# Designing a minibinder against a bacterial phosphatase

The surface covered by this binder lies on 3-deoxy-D-manno-octulosonate 8-phosphate phosphatase from Ignavibacteria. It has a hydrophobic patch, a loop bearing serine and asparagine, and a charged stretch rich in arginine. All structures and binding outcomes here are computed predictions, not experimental measurements.

Target sequence: MKSDFLNKLKEIKLFLFDLDGVLISKNSIKTTESESQFLLQLRMACEEFLQHDAKLGIVTASNDSLIVKIKENSKCVMLSDSINKVKMVDDYLKHDTISYKQVMYIGDDILDIPLLQKVGISGVPKDGRREVKRVVNFITKSSSGEVLPEIIDYLKQTKK

Starting binder, 94 residues: SKKYSVTLDIKKAKKIVESFSKDARELFDIHLAALNKAKKAAGEDGDVFEMEVDEEDFEDLVAFYASGTEIDLVRYIALLLYLQKDKLIEKAAQ

In silico complex, binder last:
């Protein structure tokens, strides 16, 4: 698993994540401090992905104030405000040389399954929904809210 | 383990979704296409399915339906379509 996974990971140019239940813990209490720490983590993560010739992106149905702050405070790809995540990613990929084989997506919603089944690498957090776990390529060791550091660690391992 | 009986009626689901946003209708179409592919593989041509689901899936279905929002009704329908598709794939593979 590890060497095959890392070989596939090398082909990924666009790393997409759902926001709620993936990048943000299902059980977290939203505070100004936790939000500020998340925005900093995300900004640093975007830089790390760029150093590996990759893009970090978020795909979410949400359009709340956090989405606005993410757009203002990071350079990640932001696809928001639609439940049709396949359409959002399709539209984004039309204007890029990236194919679905070069996309990774981590999601946790029944509505994520169509996108999870199109991408080159699909994943779900450890605490994710069981019907999603049945269709993905891998399950993270980390729970929701802790996924980014794990993926970055894998990305760093591809340098070897 | 405890099982619950639920019904998927594709024609009723289509009618419900017709009044929804364009994005919701397109997402429904994607899930329906996956089910229709599984139906064809299993030799199934019906549009009404009774299925047994476990307590966790049933609680999700009840919560989505009771919520009443457009997005949760889409989740409700998508979960039903997924569960039936999964059963048909298992049937076709035997």
């Amino acid at each position: 698993m590890k060497s095959d996974f890392l070989n596939k990971l090398k082909e990924i140019k666009l790393f997409l994540f759902d926001l709620d239940g993936v990048l943000i813990s299902k059980n977290s209490i939203k505070t100004t401090e936790s939000e500020s720490q998340f925005l900093l983590q995300l900004r640093m993560a975007c830089e790390e992905f760029l150093q590996h010739d990759a893009k970090l992106g978020i795909v979410t149905a949400s359009n709340d104030s956090l989405i606005v702050k993410i757009k203002e405070n990071s350079k990640c790809v932001m696809l928001s405000d639609s439940i049709n995540k396949v359409k959002m990613v399709d539209d984004y990929l039309k204007h890029d040389t990236i194919s679905y084989k070069q996309v990774m997506y981590i999601g946790d919603d029944i509505l994520d399954i169509p996108l999870l089944q199109k991408v080159g690498i699909s994943g779900v957090p450890k605490d994710g929904r069981r019907e999603v776990k049945r269709v993905v390529n891998f399950i993270t060791k980390s729970s929701s809210g802790e996924v980014l550091p794990e993926i970055i660690d894998y990305l760093k391992q591809t340098k070897k | 383990s405890k099982k619950y009986s639920v019904t998927l009626d594709i024609k009723k689901a289509k009618k419900i979704v017709e009044s929804f946003s364009k994005d919701a209708r397109e997402l429904f179409d994607i899930h329906l296409a996956a089910l229709n592919k599984a139906k064809k593989a299993a030799g199934e041509d019906g549009d009404v399915f009774e299925m047994e689901v476990d307590e966790e899936d049933f609680e999700d279905l009840v919560a989505f339906y009771a919520s009443g929002t457009e997005i949760d009704l889409v989740r409700y329908i998508a979960l039903l379509l997924y569960l039936q598709k999964d059963k048909l794939i298992e049937k076709a593979a035997q």

On the target, I110, L111, I113 and P114 form the hydrophobic patch, the loop includes S82, I83 and N84, and the charged stretch holds R129, R130, E131 and R134. The binder's helix 2 meets the loop and part of the patch, helix 3 faces the charged stretch, and helix 4 runs across the patch. Each candidate is built on the best design so far and compared with it.

## 1. L79P

L79P is predicted to be strongly deleterious. The leucine in binder helix 4 rests against target I110, whereas the proline variant cannot be placed on the target with confidence. Proline lacks the backbone NH needed for helical hydrogen bonding, so it probably distorts the helix. The starting design stays.

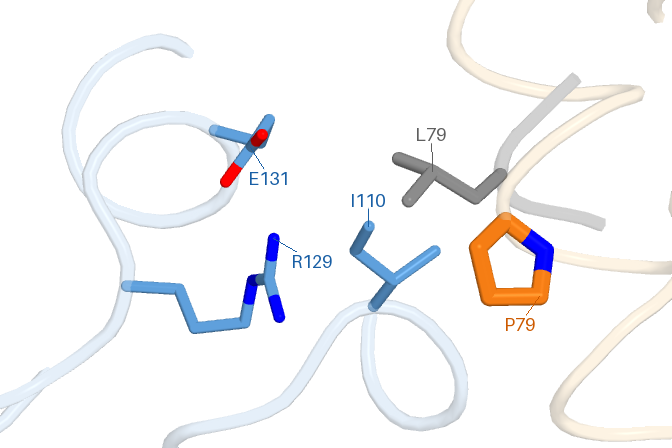
Binder mutation L79P, with the old side chain in gray, the new one in orange, and target I110, R129 and E131 in blue. Throughout, dashed lines are the polar contacts of just the one model drawn; some don't hold up in repeat predictions, and the text doesn't count them.

## 2. D23H and I30L

This pair in helix 2 is predicted to bind worse and is dropped. Binder D23 originally hydrogen-bonds to target S82 and touches N84, while binder I30 lies against target P114. The candidate has no reliably modelled pose, so its contacts cannot tell us which mutation is responsible.

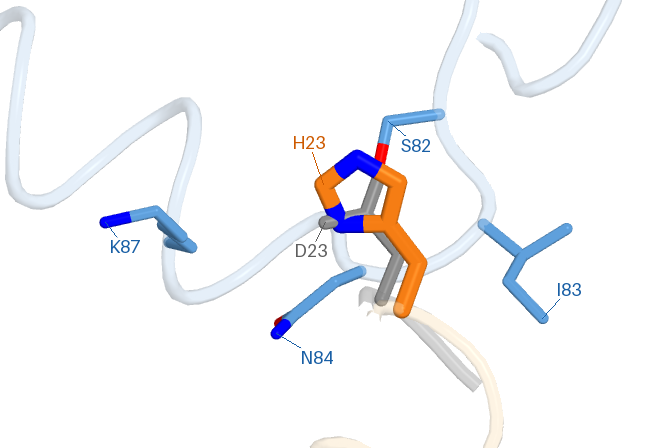
Binder D23H beside target S82, I83, N84 and K87.

## 3. Y82E

Y82E gives a large predicted gain and is carried forward. The helix 4 tyrosine touches target I110, I113, E131 and V135, and hydrogen-bonds to R134 and the E131 backbone. Glutamate keeps only the I113 contact, and binder R75 also loses touch with target I110.

These losses do not explain the gain. Perhaps the ring fits awkwardly, or a negative charge suits the nearby target arginines. A residue with many contacts is not necessarily the best one for its position.

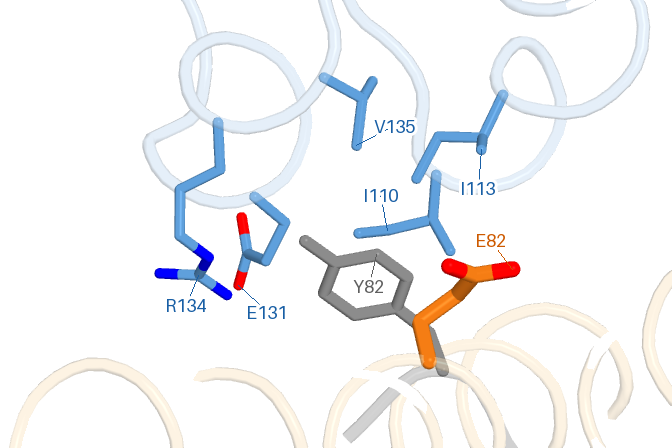
Binder Y82E among target I110, I113, E131, R134 and V135.

## 4. L27V

Predicted affinity is higher with L27V, which joins Y82E in the best design so far. Like leucine, the valine in helix 2 touches target I83 and L111, and it adds N84. Elsewhere, binder D57 gains a salt bridge to target R134, binder I71 reaches target L111, and binder D23 shifts its packing from target N84 to I83. The shorter side chain may let the binder settle more snugly.

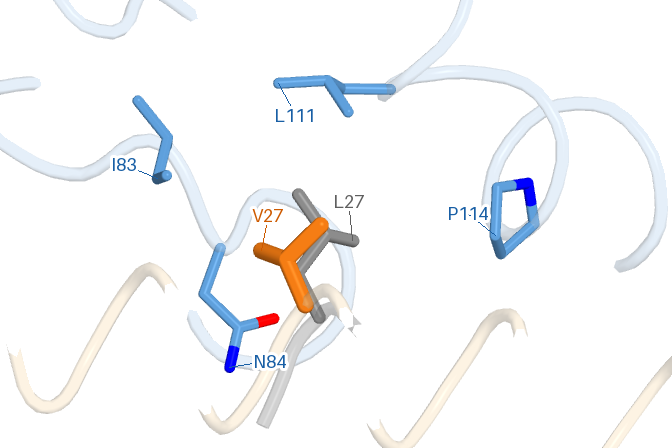
Binder L27V with target I83, N84, L111 and P114.

## 5. E82Y

Restoring tyrosine with E82Y is predicted to be deleterious, so glutamate stays. The ring reaches target I110 and E131 as well as I113, but binder D23, F64 and V74 lose their respective contacts with target I83, I110 and L111. This agrees in direction with candidate 3 and suggests that accommodating the ring costs packing elsewhere.

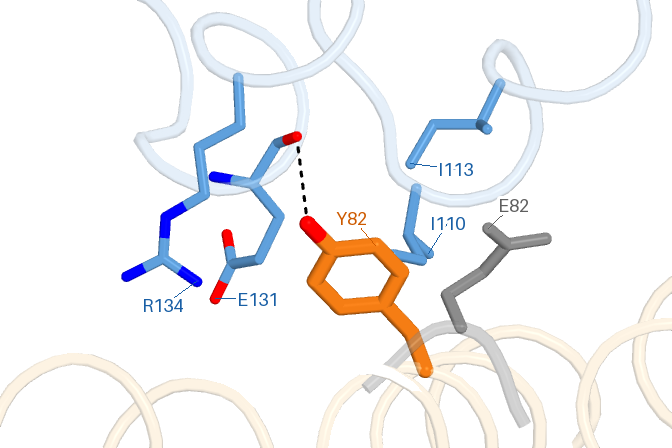
Binder E82Y with target I110, I113, E131 and R134.

## 6. D23F

D23F brings a large predicted loss and is discarded. Phenylalanine lies against target I83 and N84 but cannot make the aspartate's hydrogen bond to S82. Binder V27 also loses its contacts with that loop. New contacts on the hydrophobic patch do not compensate, suggesting that a small hydrogen-bonding residue here helps seat helix 2.

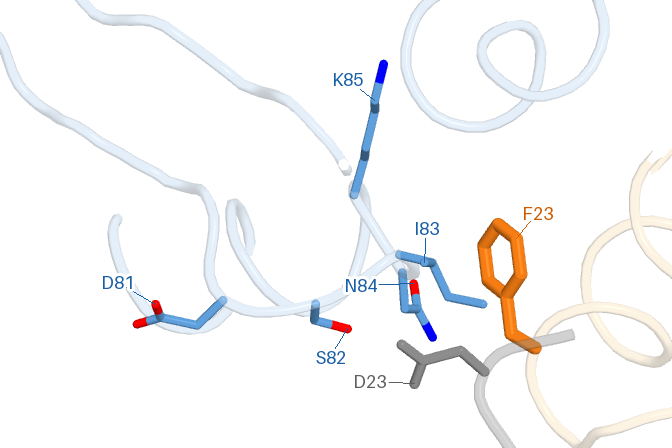
Binder D23F beside target D81, S82, I83, N84 and K85.

## 7. K85T

With K85T, predicted affinity is lower, and lysine is retained. From binder helix 4, the lysine hydrogen-bonds to target Q117, while threonine makes no consistent contact with the target. Threonine can form hydrogen bonds too, but it is probably too short to span this gap.

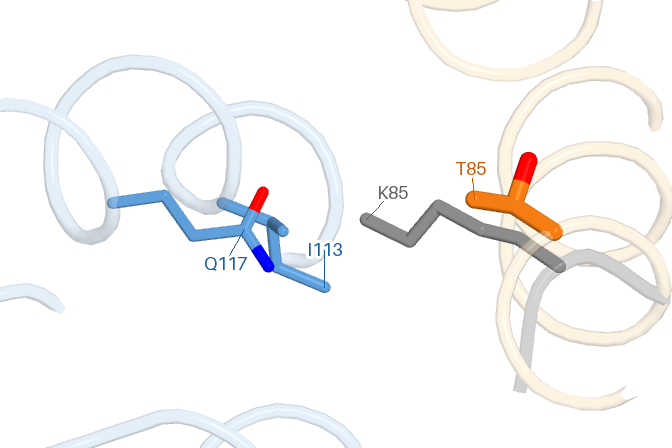
Binder K85T near target I113 and Q117.

## 8. E26Y

The E26Y candidate is predicted to bind far worse and is set aside. Glutamate in helix 2 hydrogen-bonds to target N84, whereas tyrosine merely leans against it. Binder V27 loses its own contact with target N84, and binder E56 its packing against target R130. Both the missing hydrogen bond and the ring's bulk may contribute.

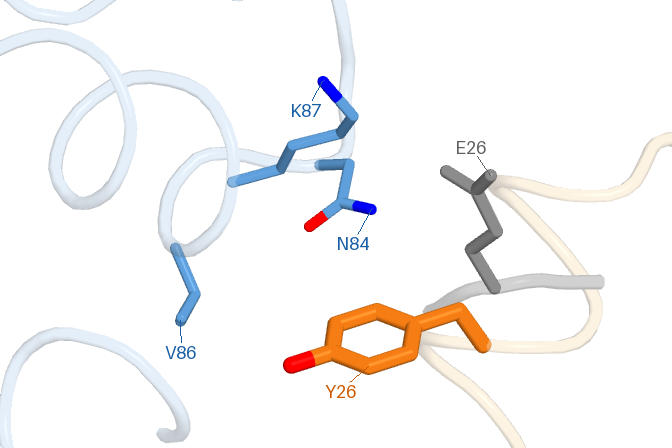
Binder E26Y with target N84, V86 and K87.

## 9. R75N and A78V

Together, R75N and A78V are predicted to be strongly deleterious, and neither is kept. In helix 4, asparagine preserves the arginine's contact with target L111 but loses its salt bridge to D109. Valine presses against target I110 and L111, which alanine only grazes. Farther away, binder E56 loses its salt bridge to target R130, while binder D57 gains one to R129. Losing the pairing with target D109 is a plausible cause, though neither mutation is tested alone.

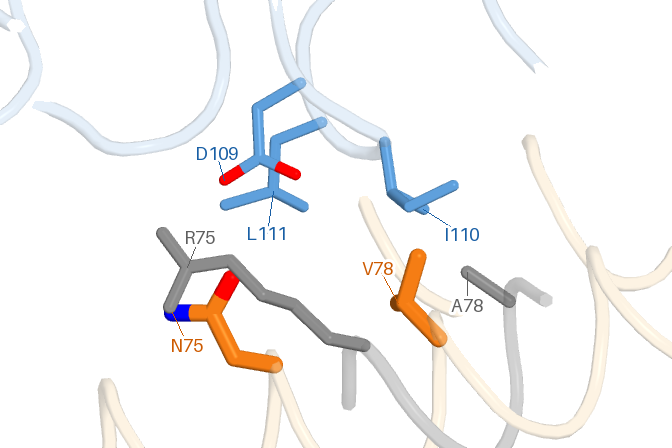
Binder R75N and A78V facing target D109, I110 and L111.

## 10. V74L and D86M

Combining V74L and D86M is predicted to be beneficial, and both helix 4 mutations are carried forward. Leucine keeps the valine's contact with target L111. Methionine lies against target R134, which aspartate scarcely reaches, and binder H31 gains a contact with target L111. The longer side chains may fill space better, since even arginine offers a hydrocarbon stretch for packing, but the credit cannot be divided between them.

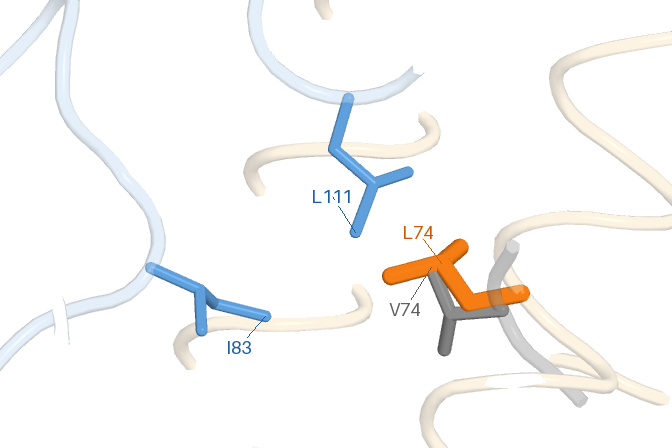
Binder V74L with target I83 and L111.

## 11. M86W

M86W is predicted to be neutral, so methionine stays. Both side chains rest against target R134. Other contacts rearrange: for example, binder D23 gains a salt bridge to target K87, while binder I30 loses target V86. The larger ring appears to offer no net advantage.

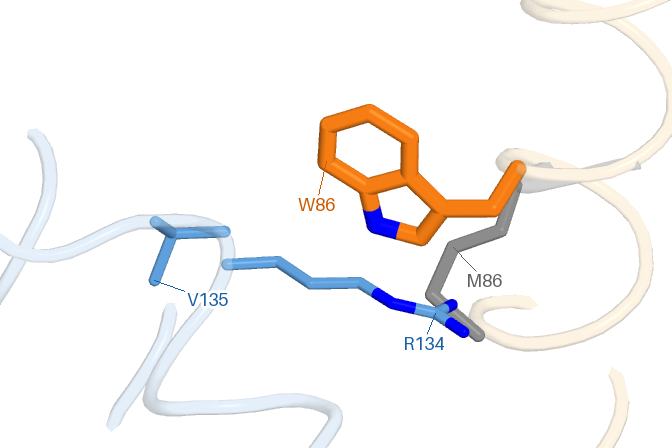
Binder M86W near target R134 and V135, with the old binder superimposed on the new pose.

## 12. L83E and M86R

Predicted affinity is about the same with L83E and M86R, and the pair is not adopted. The helix 4 leucine only brushes target R134, while glutamate forms a salt bridge with it. Arginine at binder position 86 still touches target R134 but brings a like charge close. Attraction and repulsion may cancel, or both may be weak.

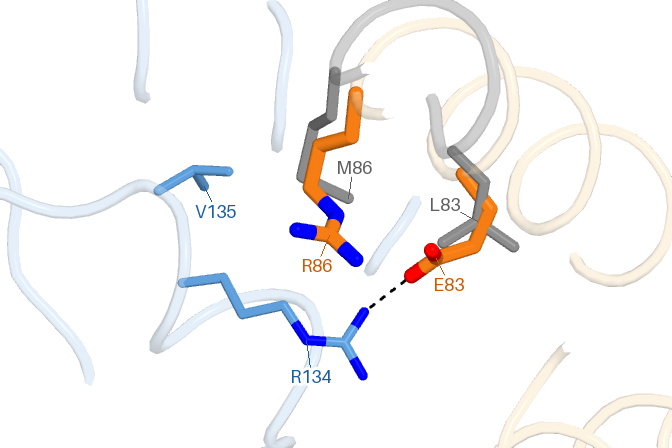
Binder L83E and M86R beside target R134 and V135.

## 13. V27I

V27I produces a predicted loss, leaving valine in place. Isoleucine touches target I83 and N84 just as valine does, but binder H31 loses its contact with target L111. Since leucine also ranks below valine, this helix 2 position seems to have little room for an extra carbon.

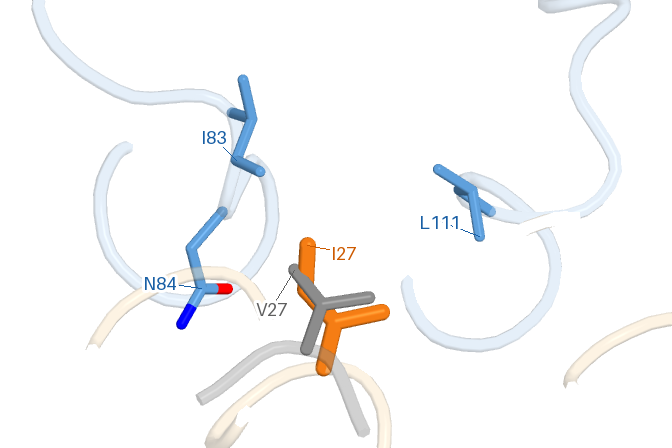
Binder V27I with target I83, N84 and L111.

## 14. E56D

The E56D candidate is predicted to bind about as well, and glutamate is kept. The shorter aspartate in helix 3 still touches target R130 but no longer forms a salt bridge with it. That bridge may be dispensable because binder D54 and D57 also pair with this arginine.

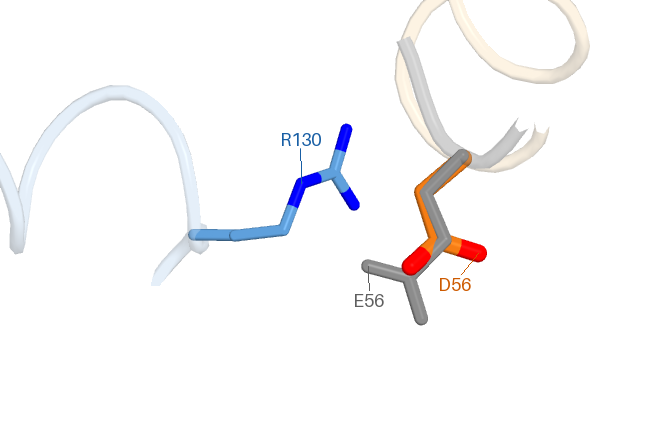
Binder E56D next to target R130.

## 15. E26S

E26S makes no appreciable difference to predicted binding and is not carried forward. Serine preserves the hydrogen bond to target N84, and binder D23 adds one to the backbone of target I83. Read alongside E26Y, this suggests that hydrogen bonding without aromatic bulk matters more here than negative charge.

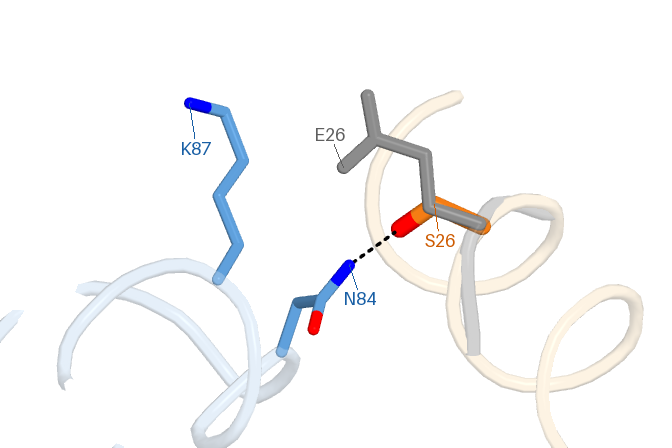
Binder E26S near target N84 and K87.

## 16. H31L and A78L

H31L with A78L lowers predicted affinity, so both are dropped. At binder position 31 in helix 2, leucine keeps the histidine's contact with target P114 but loses L111. At position 78, leucine only skims target I110 and L111, as alanine does. Packing around target I110 is reshuffled, and binder K85 loses its hydrogen bond to target Q117, as in candidate 7. Either mutation could be responsible.

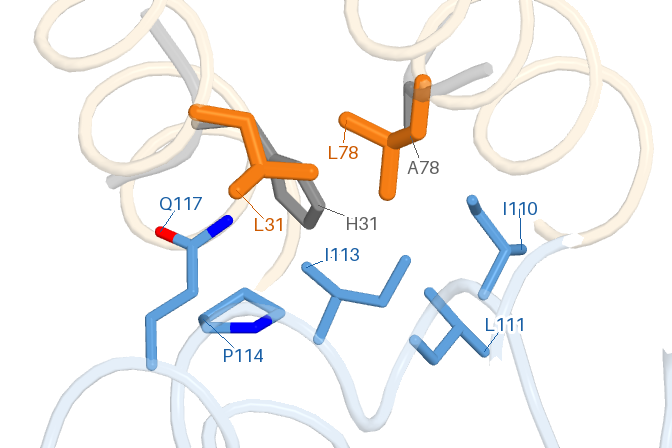
Binder H31L and A78L with target I110, L111, I113, P114 and Q117.

## 17. D57E

D57E is neutral in the prediction, and aspartate remains. Glutamate in helix 3 keeps the salt bridge to target R130, loses the one to R134, and stays near the like-charged E131. Binder F64 and I71 also shed some packing. This charged region appears to tolerate either length of acidic side chain.

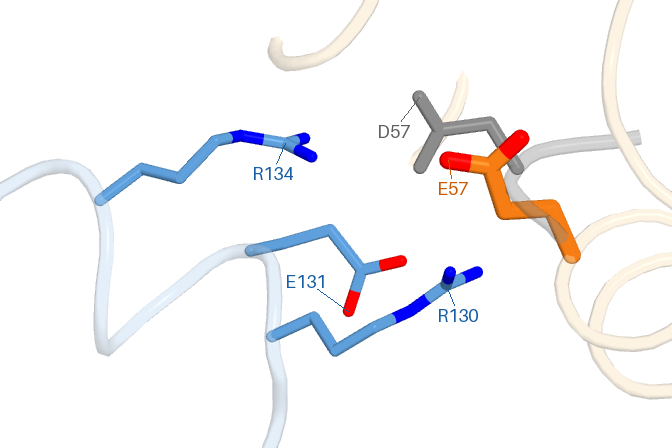
Binder D57E with target R130, E131 and R134.

## What this target wants from a binder

The best design overall is candidate 10, which carries L27V, V74L, Y82E and D86M. It is predicted to bind far better than the start, and its interface is modelled with confidence.

Final sequence: SKKYSVTLDIKKAKKIVESFSKDAREVFDIHLAALNKAKKAAGEDGDVFEMEVDEEDFEDLVAFYASGTEIDLLRYIALLLELQKMKLIEKAAQ

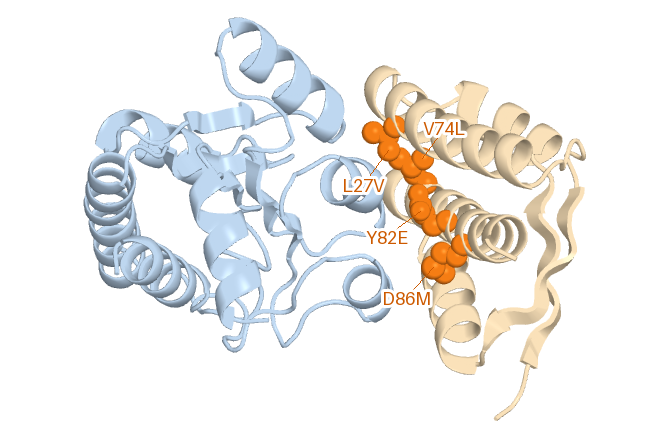
The whole final complex, with the target pale blue, the binder pale orange, and side chains that differ from the start as orange spheres.

At the target's S82 to N84 loop, the predictions favor hydrogen-bonding partners: aspartate at binder position 23, and glutamate or serine at 26. Beside them, position 27 does better with valine than with leucine or isoleucine.

Over the hydrophobic patch, the favored design places binder I30, H31, F64, I71, L74 and L79, though their separate contributions are mostly untested. Long basic side chains reach polar partners nearby, with binder R75 meeting target D109 and binder K85 meeting target Q117. At binder position 82, glutamate is preferred to tyrosine.

Opposite the target's arginines sit binder D54, E56, D57 and D60, and either acid serves at 56 or 57. Methionine and tryptophan at binder position 86 do about equally well against target R134.

The predictions argue against proline within helix 4, phenylalanine at binder position 23, tyrosine at 26 and threonine at 85. Replacing binder R75 or H31 and enlarging A78 also look unfavorable, but that evidence comes only from paired mutations. Overall, they favor side chains that fit the available space and preserve the hydrogen bonds around the patch.